Substitutions in a minibinder against a phage tail protein

The target is a phage tail protein from Paracoccaceae.

Target sequence: MKFVLVQSPTVWWPVTVRVPDDATPGKMSEQKLKVQFVIRDRDQTLDRQEEYAALETERERLAFEEDDMVSIIRGWDGVVDGNGNPVPFSEEMLRAAWKKAWFRLGVNLALQEILLGKEAQTGN

Starting binder sequence: MSEEEEEEINELWEEAEEEVKEKKEEAKKTGEPAEITVKDPKGILLAEIHIFPEGSDIEAEVVLNLFRSNLISPENLRRLIRALRQ

Predicted complex (target, then binder):
Amino acid sequence: MKFVLVQSPTVWWPVTVRVPDDATPGKMSEQKLKVQFVIRDRDQTLDRQEEYAALETERERLAFEEDDMVSIIRGWDGVVDGNGNPVPFSEEMLRAAWKKAWFRLGVNLALQEILLGKEAQTGN
Amino acid sequence: MSEEEEEEINELWEEAEEEVKEKKEEAKKTGEPAEITVKDPKGILLAEIHIFPEGSDIEAEVVLNLFRSNLISPENLRRLIRALRQ
């Protein structure tokens, strides 16, 4: 297969979220979904990094991170509500999910895999 | 980034690498994950390293601040990962 050059490609990527298991206190359960990411090129990445570096407070940086994720996530599959009903992708629902630390970690690790490969995680 | 800033960041990564053995023992002793945090000289997060107790599904996680990844040298990251795997 040939390398395909597109300006701002998207990719569907598996995301694993490790959530406290309320049926087994102290245990984490894995919840799996797929997320569609826009992949920035080098110049776009540098621009965002420069904007981030100019921020003065942790609150500003956290808000920037949330807005950035809203800008690059274009869809999801496998998200359900507390009743087990599918939650369609929307900015509102993405921001609601982003409030959960375990969701943010799962997304960050997935993006890290896309950009850097799986080297940053060690497992036997 | 100036040469002085690069040297400061390299020193912070070396300090994190040196903490790995102690944090592995801490996680083993407590049965809870141990954490190493790497920040730049302004205190902005570069990486969080989570070291898990023996017997866990994974030995460690390195979570990078992707908005600061331009300050994370591949060589420093590789050395840290190598230390974590020992």
């Amino acid at each position: 297969m040939k390398f395909v050059l597109v300006q701002s490609p998207t990719v569907w990527w598996p995301v694993t979220v490790r959530v406290p298991d309320d049926a087994t206190p102290g245990k984490m359960s894995e919840q799996k979904l797929k997320v569609q990411f826009v992949i920035r090129d080098r110049d776009q990445t540098l621009d965002r990094q420069e904007e981030y570096a100019a921020l003065e407070t942790e609150r500003e940086r956290l808000a920037f991170e949330e807005d950035d994720m809203v800008s690059i996530i274009r869809g999801w599959d496998g998200v359900v509500d507390g009743n087990g009903n599918p939650v369609p992708f929307s900015e509102e629902m993405l921001r609601a999910a982003w409030k959960k630390a375990w969701f943010r970690l799962g997304v960050n690790l997935a993006l890290q895999e896309i950009l850097l490969g799986k080297e940053a995680q060690t497992g036997n | 980034m100036s040469e002085e800033e690069e040297e400061e960041i390299n020193e912070l990564w070396e300090e994190a690498e040196e903490e790995v053995k102690e944090k592995k023992e801490e996680a083993k002793k407590t049965g809870e994950p141990a954490e190493i945090t790497v920040k730049d000289p302004k205190g902005i997060l570069l990486a969080e390293i989570h070291i898990f107790p023996e017997g866990s599904d994974i030995e460690a996680e390195v979570v990078l601040n992707l908005f600061r990844s331009n300050l994370i040298s591949p060589e420093n990251l590789r050395r840290l990962i190598r230390a974590l795997r020992q």

Every structure and outcome here is computed rather than measured, with each effect coming from a comparison of predicted interfaces.

The binder's E61, in its third strand, rests against target L109. How does predicted binding shift, if at all, with E61A?

Prediction: It shifts upward, and E61A is carried forward. Alanine keeps the L109 contact, while binder P33, H50 and F52 reach target M28, L105 and R18, respectively, and binder V63 and L64 give up some contacts. A small nonpolar group probably suits the neighbouring leucine better than a long, charged one.

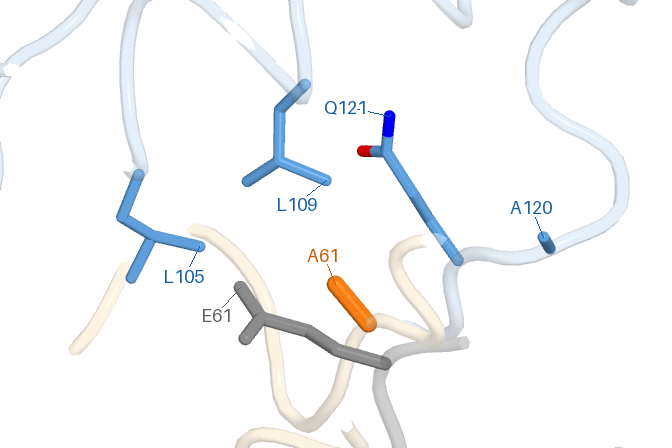
E61A near target L105, L109, A120 and Q121, with the old side chain gray, the new one orange and target residues blue. The close-ups each come from a single predicted structure, whose polar contacts are dashed; the text goes by what most predictions agree on, which may be fewer bonds.

Binder F52, in the second strand, lies against target R18 and L105. Is the F52Y variant expected to bind more strongly than the best design so far?

Prediction: No, more weakly. Tyrosine keeps R18 but trades L105 for target M28. The added hydroxyl may favor a different seat for the ring, with no net benefit in this setting.

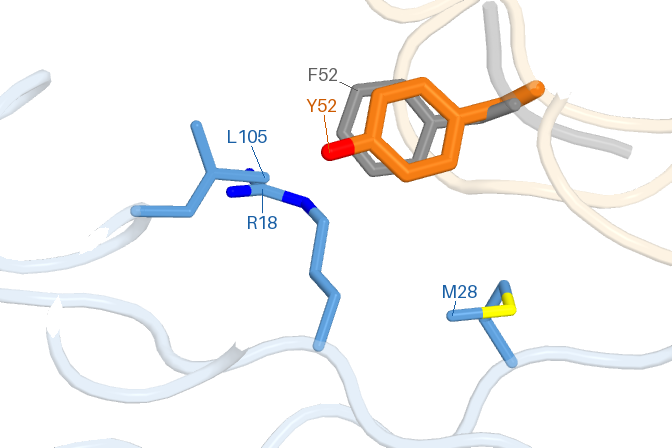
F52Y with target R18, M28 and L105.

Binder I58 sits in a loop and leans on target R18. Is I58V a predicted gain-of-affinity substitution?

Prediction: No, it reduces affinity greatly. Valine only grazes target R18 and T122, and the neighbouring binder D57 loses its salt bridge to R18. Isoleucine's extra carbon seems to help seat this loop against the arginine.

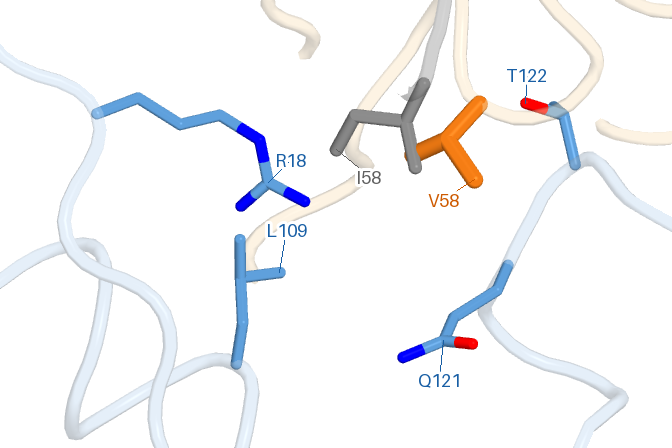
I58V with target R18, L109, Q121 and T122.

Binder D57 forms that salt bridge and also lies against target E30, making a backbone hydrogen bond despite their like charges. What does D57Y do to modelled affinity?

Prediction: Affinity decreases sharply. Tyrosine finds no lasting contact, and binder I58 comes away from R18. Binder E59 pairs with the arginine instead but loses its backbone bond to target T122. The loop probably depends on the small acid as an anchor.

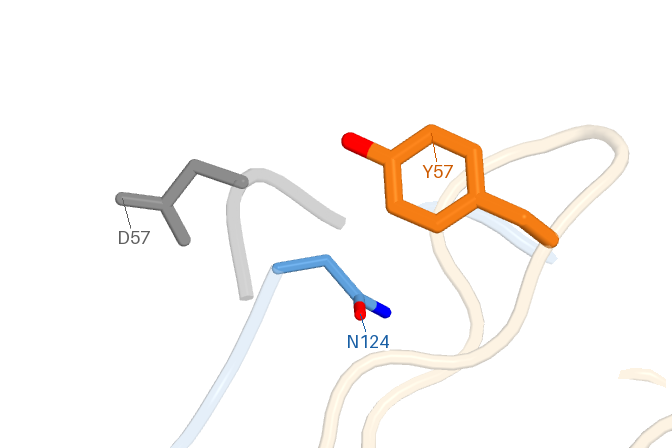
D57Y near target N124, with the old binder laid onto the new pose.

How does computed binding shift with D57L, which puts a leucine where the aspartate meets target R18 and E30?

Prediction: It shifts far downward. Leucine just brushes E30, and the salt bridge is gone. With both uncharged replacements faring badly, the attraction to R18 appears to outweigh any repulsion from E30.

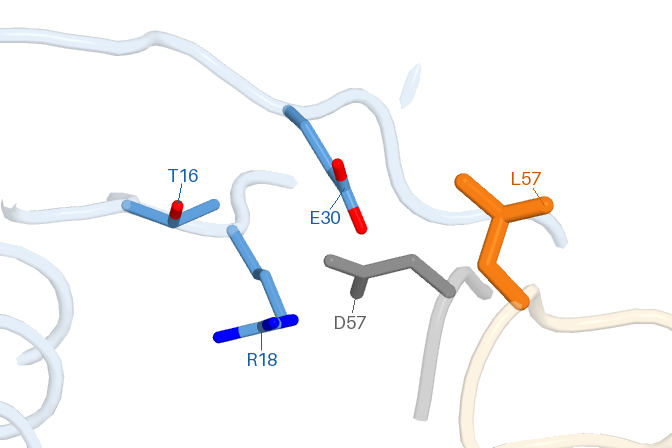
D57L with target T16, R18 and E30.

Binder A60, in the third strand, hydrogen-bonds through its backbone to target T122. Is the A60N variant predicted to be stronger than the best design so far?

Prediction: No, weaker. The T122 bonds disappear, the binder shifts position, and its F52 leaves target R18 and L105. The larger, polar side chain may not fit where the backbones approach so closely.

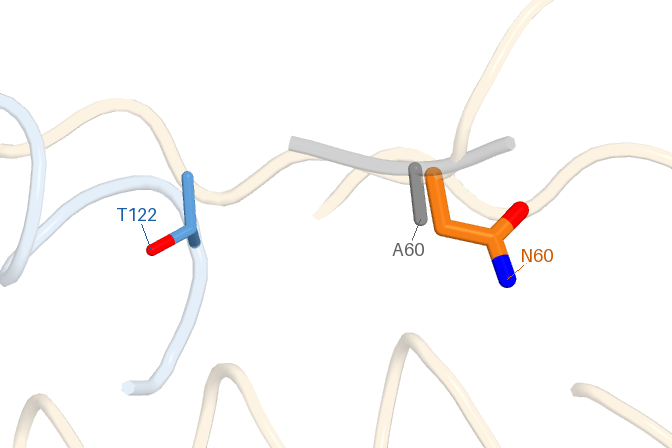
A60N beside target T122.

Binder E54 skims target G26, while binder E59 pairs its backbone with target T122 and touches G123. Do E54T and E59Y together bring a predicted gain in affinity?

Prediction: No, they reduce it greatly. T54 still skims G26, but Y59 exchanges its old partners for a hydrogen bond and close contact with target R18, which binder F52 no longer reaches. The new ring may compete for the arginine, though the effects of the two substitutions cannot be separated.

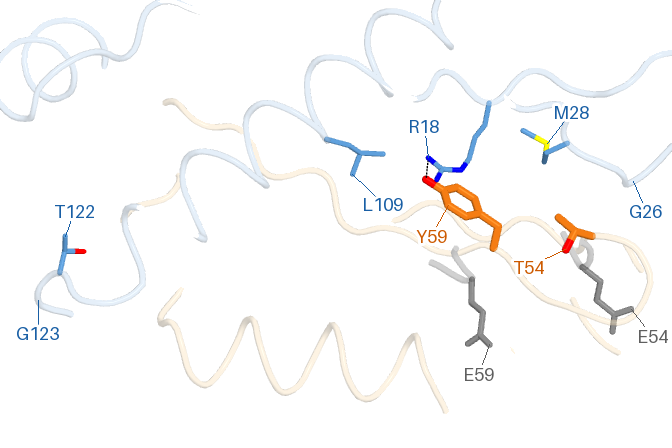
E54T and E59Y with target R18, G26, M28, L109, T122 and G123.

Binder I49, in the second strand, has no consistent contact with the target. What effect does I49V have on computed affinity?

Prediction: Affinity increases, and I49V joins E61A in the best design so far. Valine does not reach the target either. Elsewhere, binder S56 hydrogen-bonds to target R18, binder D57 adds a salt bridge to target K32, and binder R85 bonds to the backbone of target E119. The effect is presumably indirect, perhaps through the way the binder's fold settles.

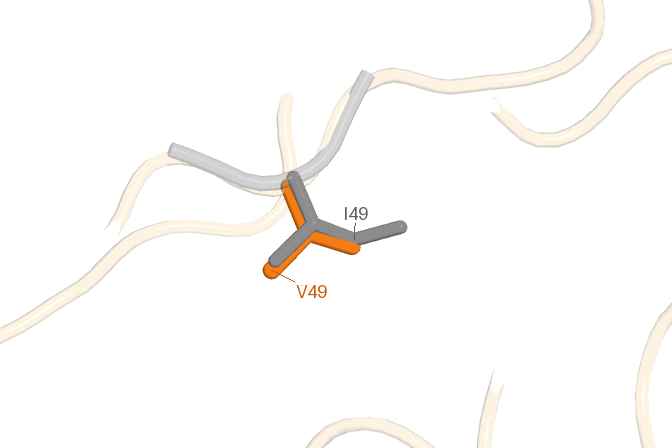
I49V, with no target residue close enough to be drawn.

With V49 in place, binder F52 still lies against target R18 and L105. How does predicted binding shift with F52Y now?

Prediction: It shifts downward. The ring again trades L105 for target M28, and the bonds that binder S56, D57 and R85 gained with I49V vanish. By itself, tyrosine seems to fit these surroundings less well than phenylalanine.

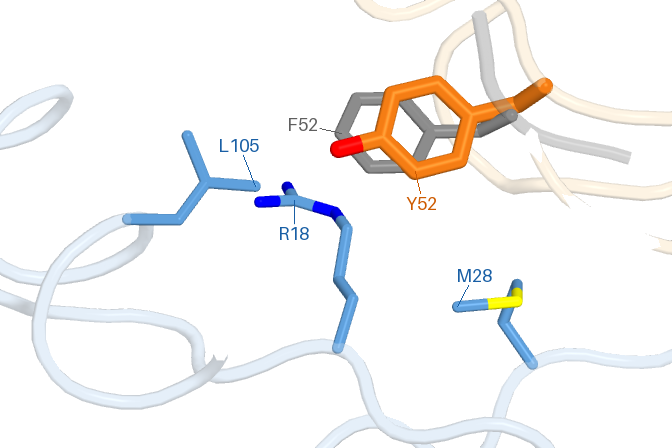
F52Y on the binder carrying V49, with target R18, M28 and L105.

Binder F67, in a loop, nestles among the target's helical residues R48, Y52, F64, E65 and D68. Is the F67D variant expected to be a stronger binder than the best design so far?

Prediction: No, far weaker. The variant cannot be placed reliably on the target, so its contacts are unknown. Aspartate likely fails to fill the space beside the aromatic residues, and would bring a negative charge close to two acids.

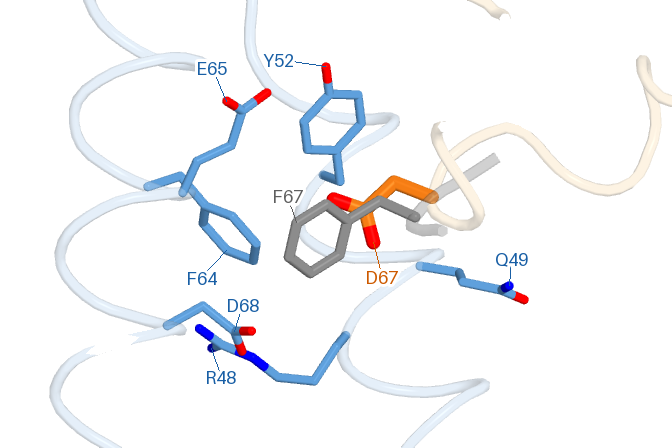
F67D laid onto the earlier design's pose, with target R48, Q49, Y52, F64, E65 and D68.

Binder H50 touches target L105, and binder P53 sits against target G26 and M28. Do H50I and P53V together improve modelled affinity?

Prediction: No, they lower it steeply. I50 keeps L105, but V53 retains only a faint touch on G26, and binder S56 and D57 lose their bonds to target R18. Removing proline could loosen this loop, although neither substitution is tested alone.

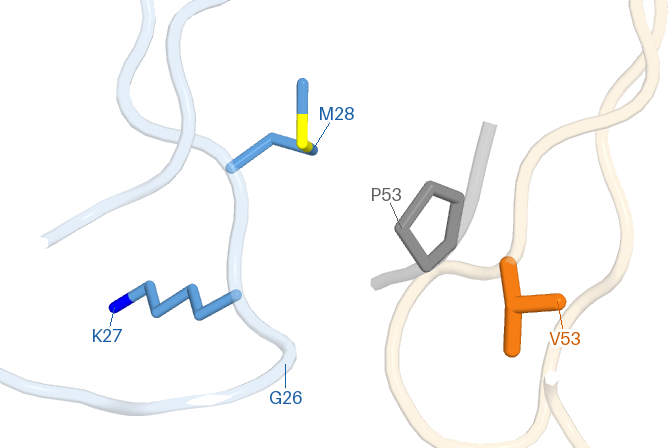
P53V with target G26, K27 and M28.

What does H50V alone do to predicted affinity, given the histidine's contact with target L105?

Prediction: It has no discernible effect, and H50 stays. Valine also touches L105. The bonds gained with I49V disappear at no evident cost, so they may not explain that earlier improvement. Tolerance of a branched residue here also hints that P53V was the more damaging half of the previous pair.

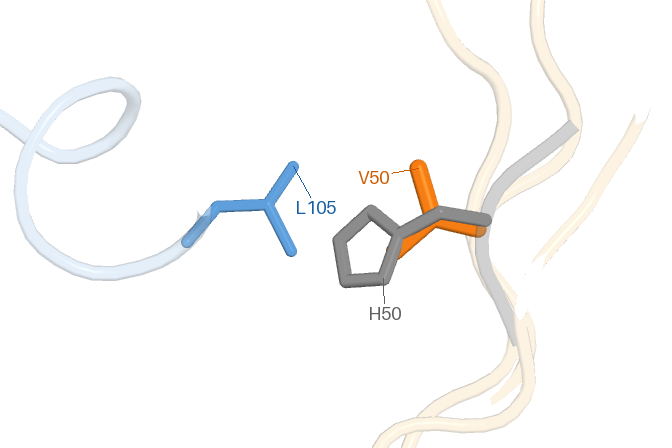
H50V beside target L105.

Binder E59 pairs with the backbone of target T122 and touches G123. How does computed binding shift with E59D?

Prediction: It barely shifts, and E59 stays. Aspartate loses G123 but preserves the backbone bond, which probably matters more than the length of the acid.

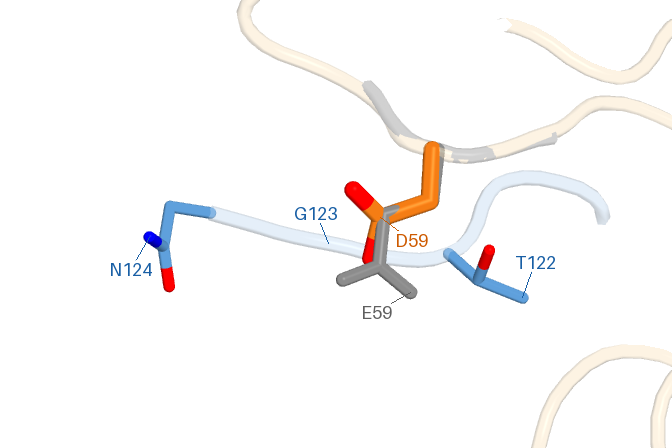
E59D with target T122, G123 and N124.

Binder F52 meets target R18 and L105, and binder N65 hydrogen-bonds to target Y52. Is a variant with both F52G and N65S predicted to be stronger than the best design so far?

Prediction: No, far weaker, and no dependable bound structure emerges. Glycine removes the ring and may destabilize the strand, while serine may be too short to reach the target's tyrosine. Either or both could be responsible.

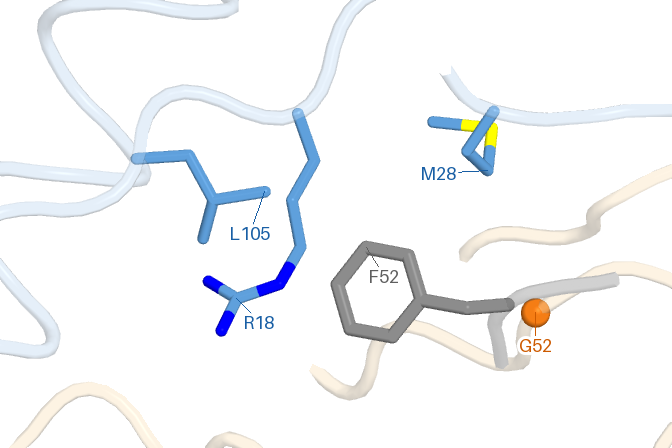
F52G laid onto the earlier design's pose, with target R18, M28 and L105.

Binder A61 rests against target L109. Is A61E, which restores the starting residue, a predicted gain-of-affinity substitution?

Prediction: No, it reduces affinity greatly. Glutamate only grazes target R18 and L109, the binder moves, and its H50 and F52 lose target L105 and R18, respectively. This supports the idea that a small nonpolar residue lets the binder's strands settle onto the target.

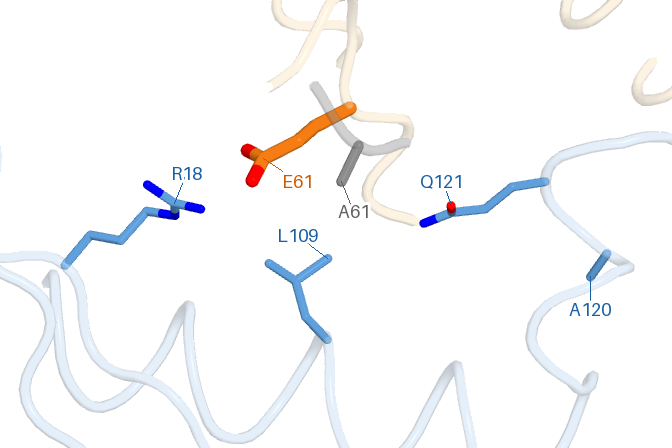
A61E with target R18, L109, A120 and Q121.

Binder L64, in the third strand, makes a backbone hydrogen bond to target Q112. What is the effect of L64F on modelled affinity?

Prediction: Affinity decreases sharply. Phenylalanine keeps that bond and adds contact with target Q112 and L116, while binder S56 and R85 lose their bonds to target R18 and E119. Those losses were tolerated with H50V, so the contacts do not readily explain the drop. The ring may be too bulky here.

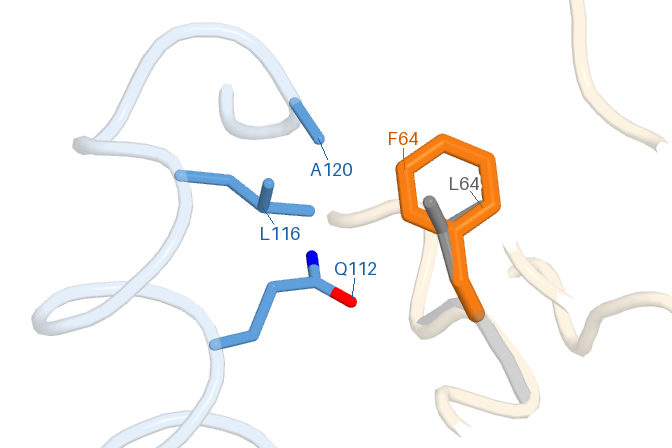
L64F with target Q112, L116 and A120.

Binder F52 lies against target R18 and L105, and binder E54 now pairs with the backbone of target M28. How does predicted binding shift with F52Y and E54K together?

Prediction: It shifts upward, and both substitutions are carried forward. Y52 meets R18 and M28 as it did before. K54 keeps the backbone bond and adds contact with target G26 and K27, while binder V63 and N70 reach target L105 and Q49. Because F52Y alone was unfavorable, the gain likely comes from lysine or from the combination. Lying along the target's loop may be what helps, since lysine offers no charge attraction to K27.

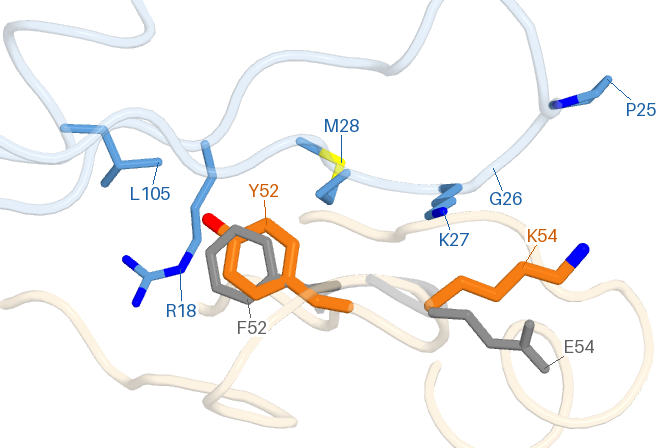
F52Y and E54K with target R18, P25, G26, K27, M28 and L105.

The binder's Y52 now spans target R18 and M28. Is the Y52K variant expected to bind more strongly than the best design so far?

Prediction: No, far more weakly. Lysine gives up the ring's contacts and sets a positive charge near R18, and binder K54 comes away from target G26 and K27. Repulsion and lost packing probably both contribute.

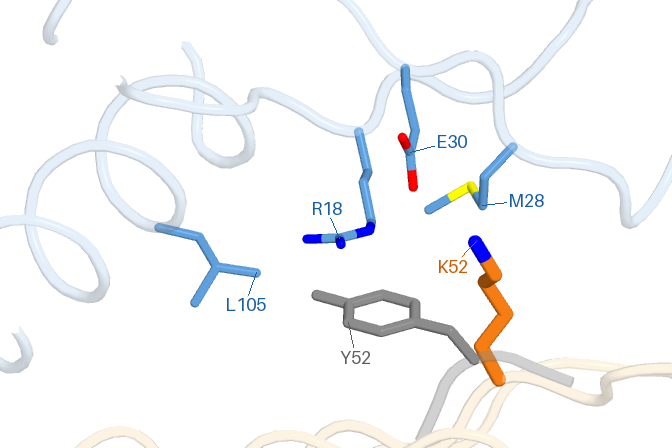
Y52K with target R18, M28, E30 and L105.

Is Y52Q, which puts an uncharged side chain at the same spot beside target R18 and M28, a predicted gain-of-affinity substitution?

Prediction: No, it reduces affinity greatly. Glutamine scarcely reaches M28, and binder K54 again loses target G26 and K27. The drop needs no charge clash, which suggests that the aromatic ring itself matters.

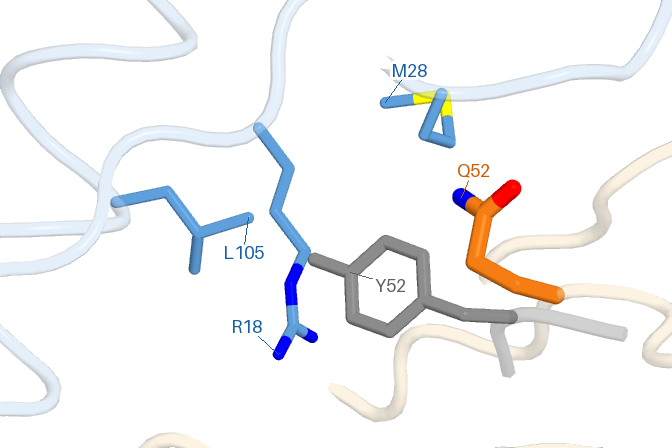
Y52Q with target R18, M28 and L105.

The best design overall carries I49V, F52Y, E54K and E61A. It is predicted to bind far better than the starting design, and its interface is modelled with confidence.

Final binder sequence: MSEEEEEEINELWEEAEEEVKEKKEEAKKTGEPAEITVKDPKGILLAEVHIYPKGSDIEAAVVLNLFRSNLISPENLRRLIRALRQ

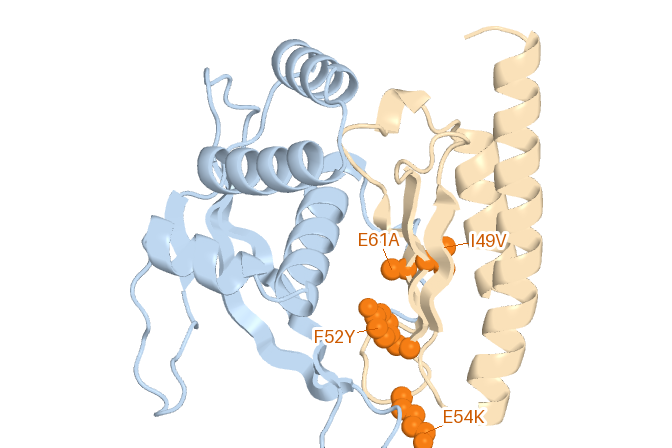
The final complex, with the target pale blue, the binder pale orange and the side chains that differ from the start as orange spheres.

Around target R18, the predictions favor an aromatic ring at binder position 52, aspartate at 57 and isoleucine at 58. Tyrosine at 52 is favored only alongside lysine at 54, which follows the target's G26 to M28 loop. Proline at 53 seems worth keeping, on less direct evidence.

Along the binder's third strand, they favor backbone pairing with target T122, either acid at 59, and alanine at both 60 and 61, the latter against target L109. Leucine is preferred to phenylalanine at 64, and phenylalanine to aspartate at 67, beside target Y52 and F64. Binder position 50 accepts histidine or valine against target L105, and valine is preferred at 49 without touching the target.

The changes to avoid, by these predictions, are removing the ring at binder position 52 or 67, replacing the acid at 57 with a hydrophobic residue, shortening 58, and putting larger side chains at 60, 61 or 64.